# Reshaping a nanobody against a bacterial phosphatase

An arginine sits in a surface loop of this protein-tyrosine-phosphatase from a Rhodospirillaceae bacterium, offering a binder positive charge, hydrogen bonds and a long side chain to lean on. Around it lie other loops and some partly hydrophobic helical surface.

Target sequence: MVKILFVCTGNICRSPSAEAVFRHIVANENLSDAIIADSVGLHGFHVGEPPDARAIAAASQRGYSMLGLRSRRIHPQDFDTFDFFLTMDIGHFEALHQICPRDQAAKIEMFLSAAPNCGATDVPDPFYGSMKEFERALDLIEIGANAWLERIKQSIF

Starting nanobody (VHH): QVQLVESGGGLVQAGGSLRLSCAASGSTFSNYNMGWYRQAPGKQRELVAAIIIRTYIIYADSVKGRFTISRDNAKNTVYLQMNSLKPGDTAVYYCNLDDWMSPEGTRYWGQGTQVTVSS

Co-folded model of the target and the binder:
Amino acid sequence: MVKILFVCTGNICRSPSAEAVFRHIVANENLSDAIIADSVGLHGFHVGEPPDARAIAAASQRGYSMLGLRSRRIHPQDFDTFDFFLTMDIGHFEALHQICPRDQAAKIEMFLSAAPNCGATDVPDPFYGSMKEFERALDLIEIGANAWLERIKQSIF
Amino acid sequence: QVQLVESGGGLVQAGGSLRLSCAASGSTFSNYNMGWYRQAPGKQRELVAAIIIRTYIIYADSVKGRFTISRDNAKNTVYLQMNSLKPGDTAVYYCNLDDWMSPEGTRYWGQGTQVTVSS
């Protein structure tokens, strides 16, 4: 069983969208018993809140459900629980390295590192943008999620 | 057991500057995310600036380039330097500490300090 944690700032836009997309494609390949996904924020301001309505709308139009998702903050126990910490942008990556046990640093990767030719290194924060920014973020999330599923399948089998 | 005391608010003319301070007692800053939030009358509380996991700094788009968050760990104090103030910055400003090491996700709020920017 491989456990994946998607990480962004507030856990209301990027990381819950990544969780929803990834969970959807894992289920479509009948891998839900082998691959588990969750998401967190580095900041607790939105804890207990559902994802941003614009993120929900963009995802729903593509068939991805965020039903029941609630923002949670990263916790030290997550480093014991999860095998991969997939960070939406370089700021999240650097922040996790400040608190990660040294022997677990390899668990932290940039989300888009699995798709190095996609033309982006970060999933940009759409929070202060329009629906256009949410659609762009979701495009990148689909690319990264599919690339990660293929990498993880290679490491399992 | 963390107590937060904000100071530095007041009345200022548009274009002016203020520096807010938030002193914490009862614990060290090394385990906290630190932030400034504001609430204007009739509006929801919003993030202004935060220092996340010691080094990751974020700002609301409306304050980028005008406000600077910083900290002094020896004094357990977080600061917000506010320059080029606008009437739209009028709000109660709250200090927040968020203990990411705590299992229950403990967060501490100050009582707030009023900032009023006259046109």

Every structure and binding outcome here is computed, with no measurements behind it. Numbering runs sequentially along each chain rather than by an antibody scheme. Each step mutates the best design so far, mostly within two binding loops of the nanobody, CDR2 and CDR3.

## Step 1: Thr55→Val

Thr55, in CDR2, only grazes target Gln98. Is the valine variant worth making for tighter binding?

Result: Probably not. Predicted binding is about the same, so the starting design stays.

Valine trades a hydroxyl for a methyl and rests against target Ala95 and Gln98, while binder Tyr56 gains a hydrogen bond to target Thr9. The added contacts bring no clear benefit.

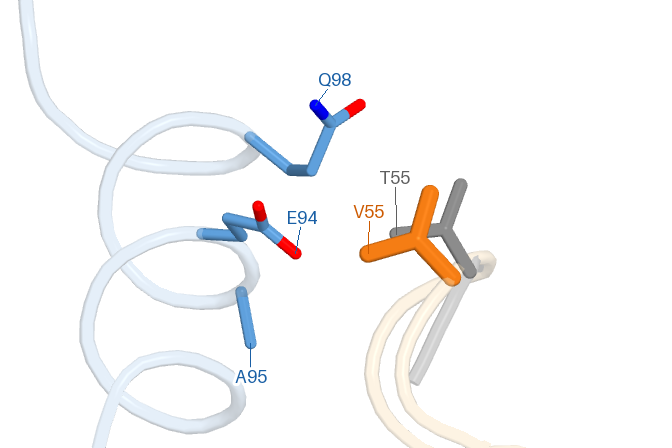
Thr55→Val, with the old side chain gray, the new one orange and target Glu94, Ala95 and Gln98 blue. In every panel, a dashed line is a polar contact in that particular model; the discussion ignores those that don't recur across predictions.

## Step 2: Trp100→Phe + Gly105→Asn

In CDR3, Trp100 lies against target Arg73, Pro76 and Ile99, and Gly105 brushes Arg73. How does this pair change affinity?

Result: It is predicted to raise it, and both mutations carry forward.

Phe100 keeps only the Ile99 contact, and Asn105 skims target Val47 and Arg73. The smaller ring may fit more easily, but neither mutation can be credited alone.

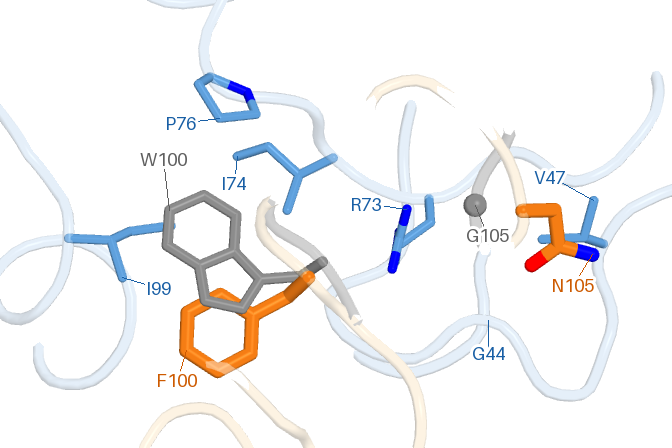
Trp100→Phe + Gly105→Asn near target Val47, Arg73, Pro76 and Ile99.

## Step 3: Ile53→Leu + Asp99→His

CDR2's Ile53 nestles among target Leu42, Ala95, Gln98 and Ile99. The backbone of CDR3's Asp99 hydrogen-bonds to target Arg73. Would these mutations strengthen binding?

Result: No, it is expected to weaken, and the pair is dropped.

Leu53 reaches only Ala95 and Ile99. His99 keeps its backbone bond, but binder Ser102 loses its own to Arg73. Those losses, or removing a negative charge near the arginine, could be responsible.

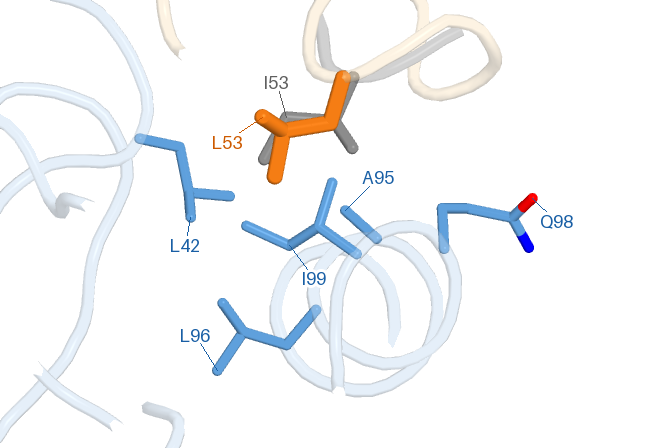
Ile53→Leu beside target Leu42, Ala95, Gln98 and Ile99.

## Step 4: Ile53→Thr + Tyr56→Gly

Ile53 bridges target Leu42 and the helix bearing Ala95. Its CDR2 neighbor Tyr56 covers target Leu42, Gly91 and His92. Is this variant worth synthesizing?

Result: No, predicted binding is far worse, and it is discarded.

No reliable binding pose emerges. Both mutations strip away nonpolar surface, which probably leaves CDR2 with little to hold the helix.

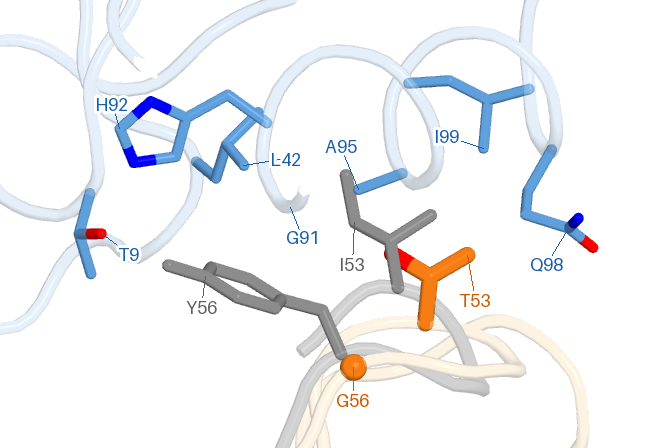
Ile53→Thr + Tyr56→Gly laid onto the earlier pose, with target Leu42, His92, Ala95 and Ile99.

## Step 5: Ile53→Tyr + Phe100→Asn

Ile53 and Phe100 converge on target Ile99 from different loops. What does replacing both do to affinity?

Result: Computed affinity falls sharply, so neither change is kept.

The nanobody cannot be placed with confidence. Tyrosine may crowd the helix, and the small, polar asparagine is likely a poor partner for isoleucine.

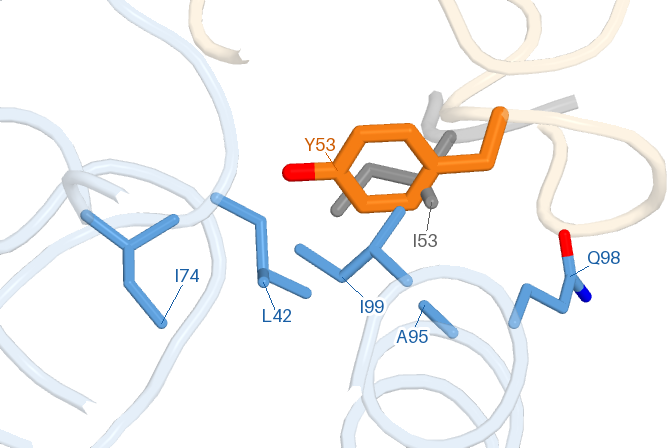
Ile53→Tyr near target Leu42, Ile74, Ala95 and Ile99.

## Step 6: Tyr56→Phe + Glu104→Ser

Tyr56 rests on target Leu42, Gly91 and His92, while CDR3's Glu104 has no lasting contact. Would a binder carrying this pair hold more tightly?

Result: No, modelled binding is much weaker, and the pair is dropped.

Phe56 touches target Gly91, His92 and Ala95 but leaves Leu42, and Ser104 stays unengaged. The missing tyrosine hydroxyl may matter, though so might the lost negative charge.

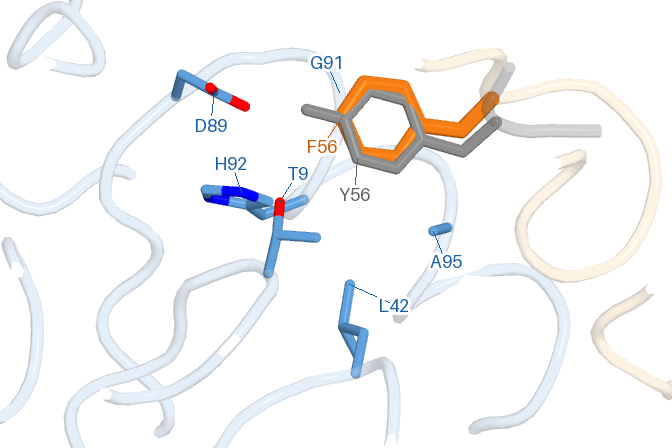
Tyr56→Phe among target Leu42, Gly91, His92 and Ala95.

## Step 7: Asp98→Glu

CDR3's Asp98 hydrogen-bonds to the backbone of target Gly44 and forms a salt bridge with target Arg73. Is the longer acid worth making?

Result: Yes, likely. Predicted binding improves, making this the best design so far.

Glu98 keeps the Gly44 bond but shows no salt bridge here. Its extra methylene may let it reach the backbone with less strain, although the contacts alone do not explain the gain.

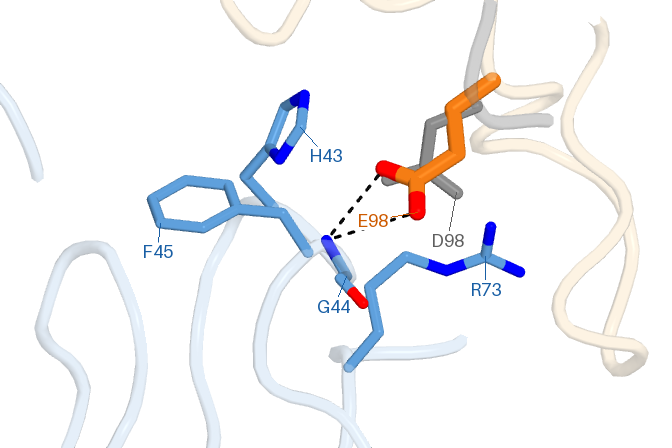
Asp98→Glu with target His43, Gly44, Phe45 and Arg73.

## Step 8: Arg54→Gly + Ser102→Thr

CDR2's Arg54 hydrogen-bonds to the backbone of target Gln98, and the backbone of CDR3's Ser102 bonds to target Arg73. How does affinity respond?

Result: It is predicted to drop, so both mutations are set aside.

Thr102 preserves its bond, but Gly54 makes no steady contact, and binder Ile53 also lets go of Gln98. A looser hold on the helix is a plausible cause.

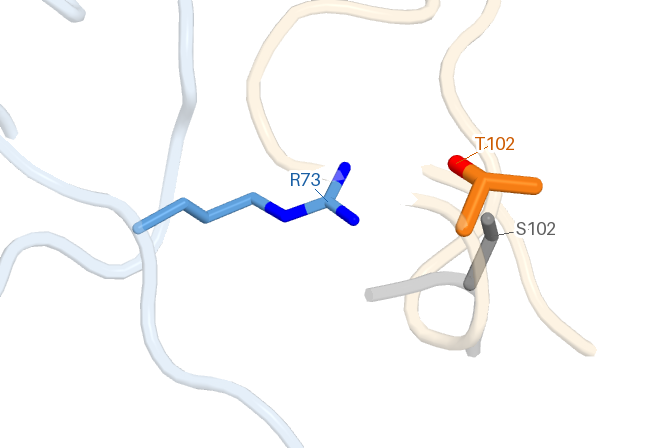
Ser102→Thr beside target Arg73.

## Step 9: Tyr56→Thr + Asn96→Lys

Tyr56 now hydrogen-bonds to target Thr9 and His92 in addition to its ring contacts. CDR3's Asn96 grazes target His43. Would these swaps tighten binding?

Result: No, they are expected to weaken it greatly and are rejected.

The pose becomes uncertain. Threonine probably cannot span the surface that tyrosine covers, and lysine may bring unwelcome bulk and charge near His43.

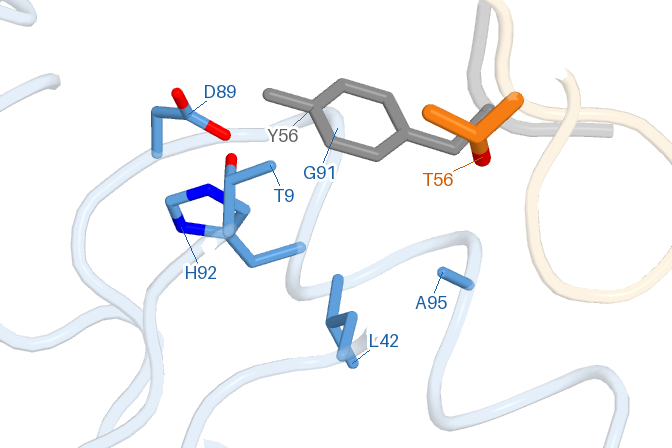
Tyr56→Thr near target Thr9, Leu42, Gly91 and His92.

## Step 10: Tyr59→Val + Asp99→Tyr

CDR2's Tyr59 lightly touches target Tyr128, and Asp99 makes its backbone bond to target Arg73. Does this variant merit synthesis?

Result: No, it is predicted to bind worse and is left behind.

Val59 loses touch with the target, while Tyr99 retains the backbone bond. As in step 3, removing an acid near Arg73 may hurt, but position 59 could equally contribute.

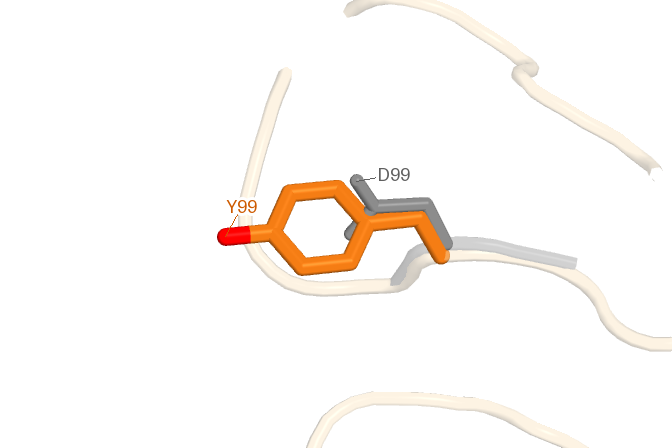
Asp99→Tyr, with no target residue close enough to draw.

## Step 11: Ile53→Leu + Glu98→Tyr

Ile53 sits between target Leu42 and the helix, and Glu98 bonds to the backbone of target Gly44. How do these mutations affect affinity?

Result: Modelled affinity falls a long way, and neither is retained.

There is no trustworthy pose to inspect. Tyrosine is the likelier culprit on chemical grounds, since it replaces a hydrogen-bonding carboxylate with a bulky neutral ring.

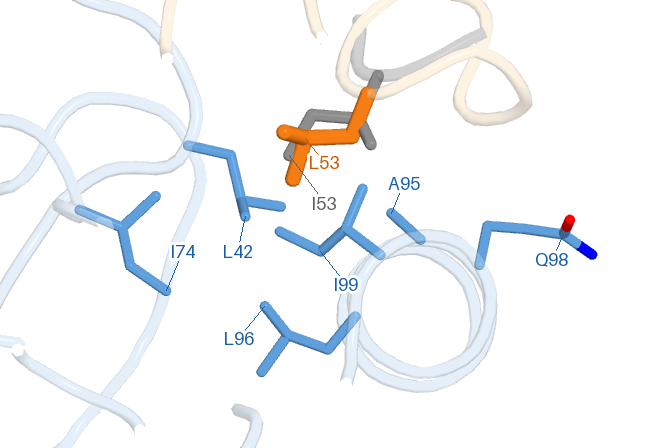
Ile53→Leu with target Leu42, Ala95, Leu96 and Ile99.

## Step 12: Glu98→Thr + Ser102→Glu

Glu98 holds target Gly44, and Ser102's backbone holds target Arg73. If the acid moved along CDR3 this way, would binding strengthen?

Result: No, predicted binding is far weaker, and the variant is discarded.

No convincing complex forms. Threonine may be too short to reach Gly44, and an acid at position 102 apparently does not compensate.

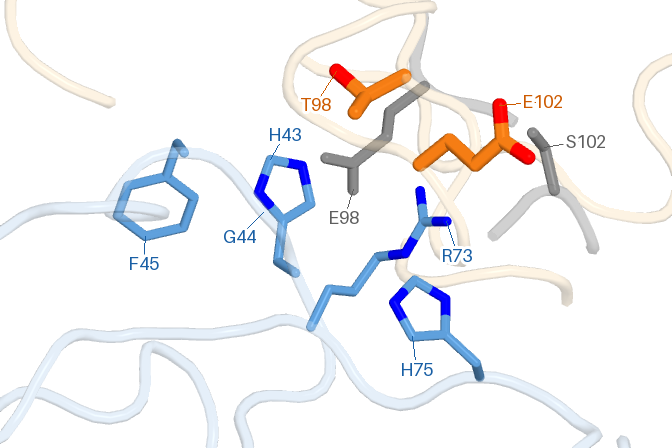
Glu98→Thr + Ser102→Glu laid onto the earlier pose, near target Gly44, Arg73 and His75.

## Step 13: Asn105→Phe

Asn105 skims target Gly44, Val47 and Arg73. Is an aromatic ring here worth making?

Result: No, computed binding is worse, so asparagine stays.

Phe105 settles against Gly44 and Arg73, but binder Arg54 loses its bond to target Gln98, and binder Met101 leaves target Pro76. Accommodating the ring seems to cost contacts elsewhere.

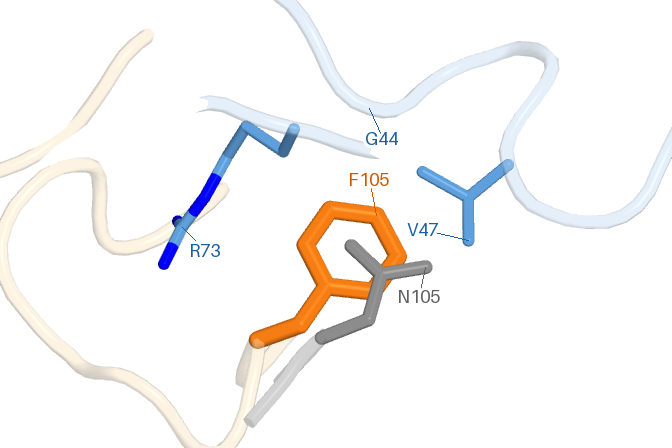
Asn105→Phe beside target Gly44, Val47 and Arg73.

## Step 14: Ile52→Leu + Ser102→Gly

CDR2's Ile52 leans on target Leu42 and His43, while Ser102 bonds through its backbone to target Arg73. What happens to affinity?

Result: It is predicted to rise, giving a new best design so far.

Leu52 touches only His43, Gly102 keeps the backbone bond, and binder Glu98 now lies against Arg73. Binder Tyr56 gives up its bond to target Thr9. Glycine's flexibility or leucine's different branching may help the loops settle, but their effects cannot be separated.

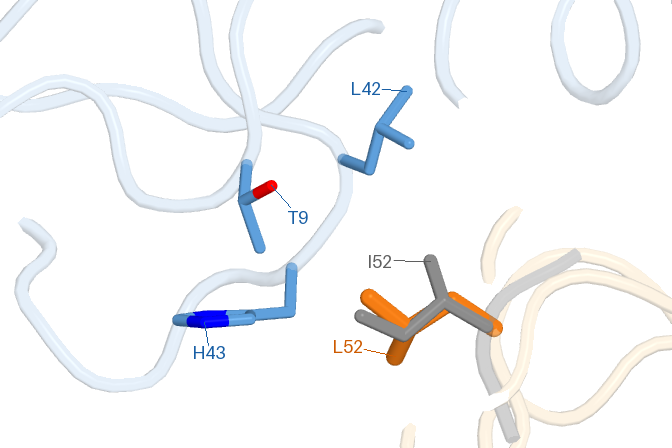
Ile52→Leu near target Thr9, Leu42 and His43.

## Step 15: Tyr56→Gly + Arg107→Tyr

Tyr56 still covers target Leu42, Gly91 and His92. CDR3's Arg107 rests on target Gly44 and hydrogen-bonds to its backbone. Would this pair strengthen binding?

Result: No, a large loss is predicted, and the pair is dropped.

The binding orientation is unresolved, plausibly because both loops lose an anchor at once.

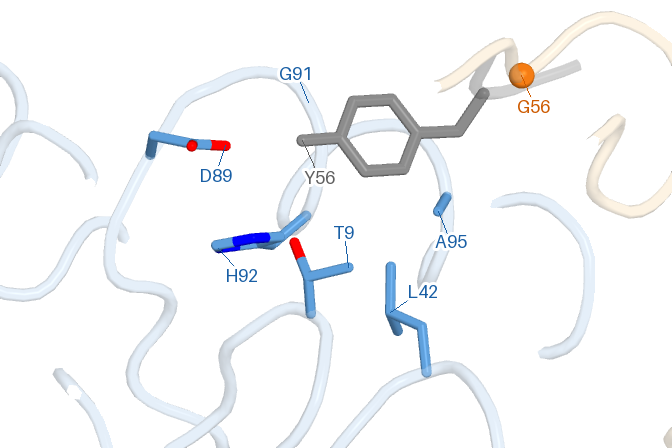
Tyr56→Gly laid onto the earlier pose, with target Leu42, Gly91 and His92.

## Step 16: Ile53→Leu

Ile53 currently contacts target Leu42, Ala95 and Ile99. Is leucine on its own worth synthesizing?

Result: Probably not. Modelled binding looks unchanged, so isoleucine stays.

Leu53 keeps those partners and adds target Leu96. The patch appears to accept either isomer, which points toward the accompanying mutations in steps 3 and 11, although the backgrounds differ.

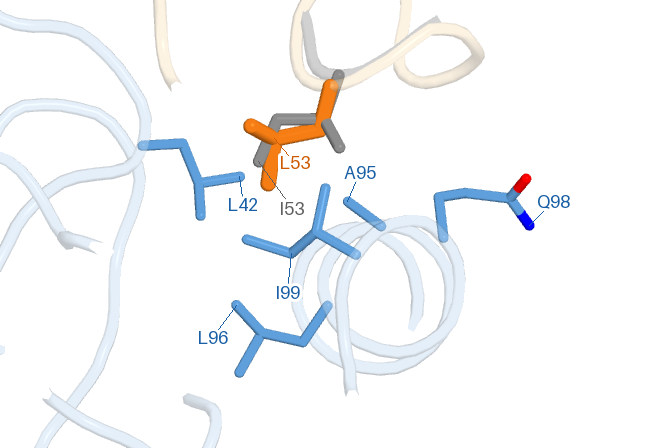
Ile53→Leu among target Leu42, Ala95, Leu96 and Ile99.

## Step 17: Tyr59→Phe + Glu98→Asp

Tyr59 brushes target Tyr128. Glu98 touches target His43, bonds to Gly44 and now forms a salt bridge with Arg73. How does trimming both side chains change affinity?

Result: Predicted affinity drops steeply, and neither change is kept.

Phe59 still brushes Tyr128. Asp98 keeps the hydrogen bond and salt bridge but leaves His43, and binder Gly102 loses its bond to Arg73. The shorter acid may pull CDR3 out of position, consistent with step 7, though Phe59 may share the blame.

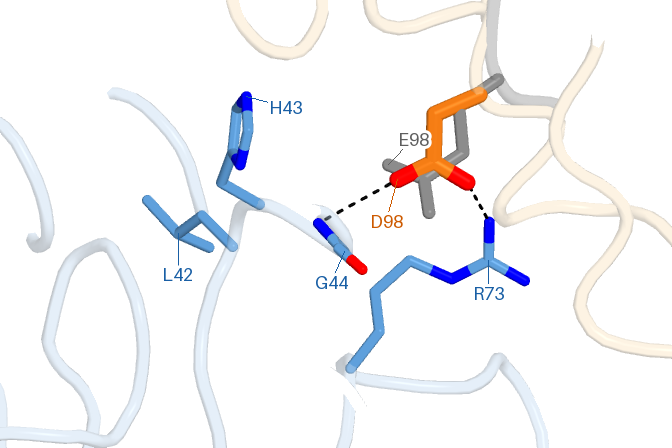
Glu98→Asp with target Leu42, His43, Gly44 and Arg73.

## Step 18: Tyr56→Gly + Pro103→Ile

Tyr56 lies across target Leu42, Gly91 and His92, and the backbone of CDR3's Pro103 bonds to target Arg73. Would binding get stronger with both replaced?

Result: No, it is expected to be much weaker, and the variant is set aside.

No dependable pose is found. Losing the ring probably leaves a gap, while replacing the rigid proline may loosen CDR3.

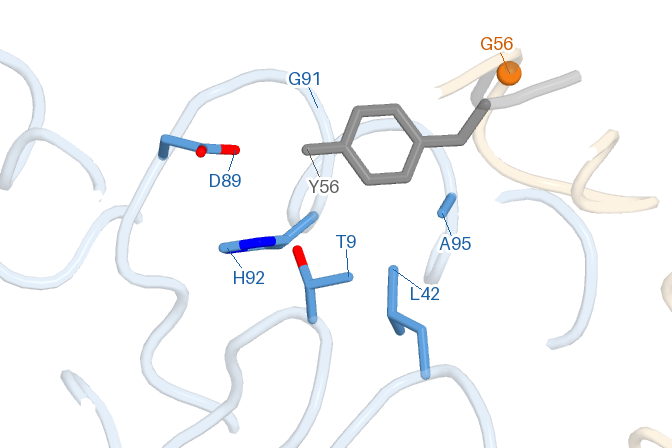
Tyr56→Gly laid onto the earlier pose, near target Thr9, Leu42 and His92.

## The final design and what the target wants

The best design overall comes from step 14 and carries Ile52→Leu + Asp98→Glu + Trp100→Phe + Ser102→Gly + Gly105→Asn. It is predicted to bind far better than the start, with a confidently modelled interface.

Final sequence: QVQLVESGGGLVQAGGSLRLSCAASGSTFSNYNMGWYRQAPGKQRELVAAILIRTYIIYADSVKGRFTISRDNAKNTVYLQMNSLKPGDTAVYYCNLEDFMGPENTRYWGQGTQVTVSS

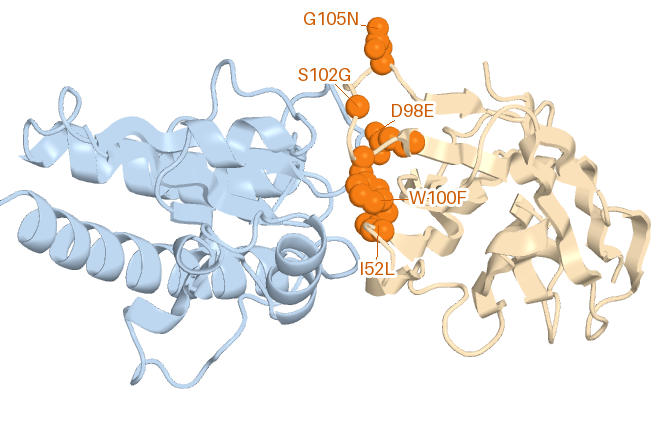
The whole final complex, with the target pale blue, the binder pale orange and side chains that differ from the start as orange spheres.

In CDR2, the predictions favor tyrosine at 56, against target Leu42, Gly91 and His92. Every variant lacking it fares far worse, though each also carries a second mutation. They also favor aliphatic residues at 52 and 53, and Arg54 reaching the backbone of target Gln98.

In CDR3, the best-isolated preference is glutamate over aspartate at 98, where it spans target His43, Gly44 and Arg73. Binder Phe100 and Met101 give target Ile99 hydrophobic cover. Arg73 is also held by the binder's backbone at 99, 102 and 103, so loop shape probably matters, and binder Glu104 bonds to the arginine's own backbone. The unmutated framework completes the interface, with Tyr37, Arg45 and Trp109 around target Phe45, and Ala60 and Asp61 against target Tyr128.

The predictions argue against shrinking binder Tyr56, removing the acids at 98 and 99, making 53 or 100 polar, or putting phenylalanine at 105, though only the last is tested alone. They favor a fit that keeps both loops seated over simply adding contacts.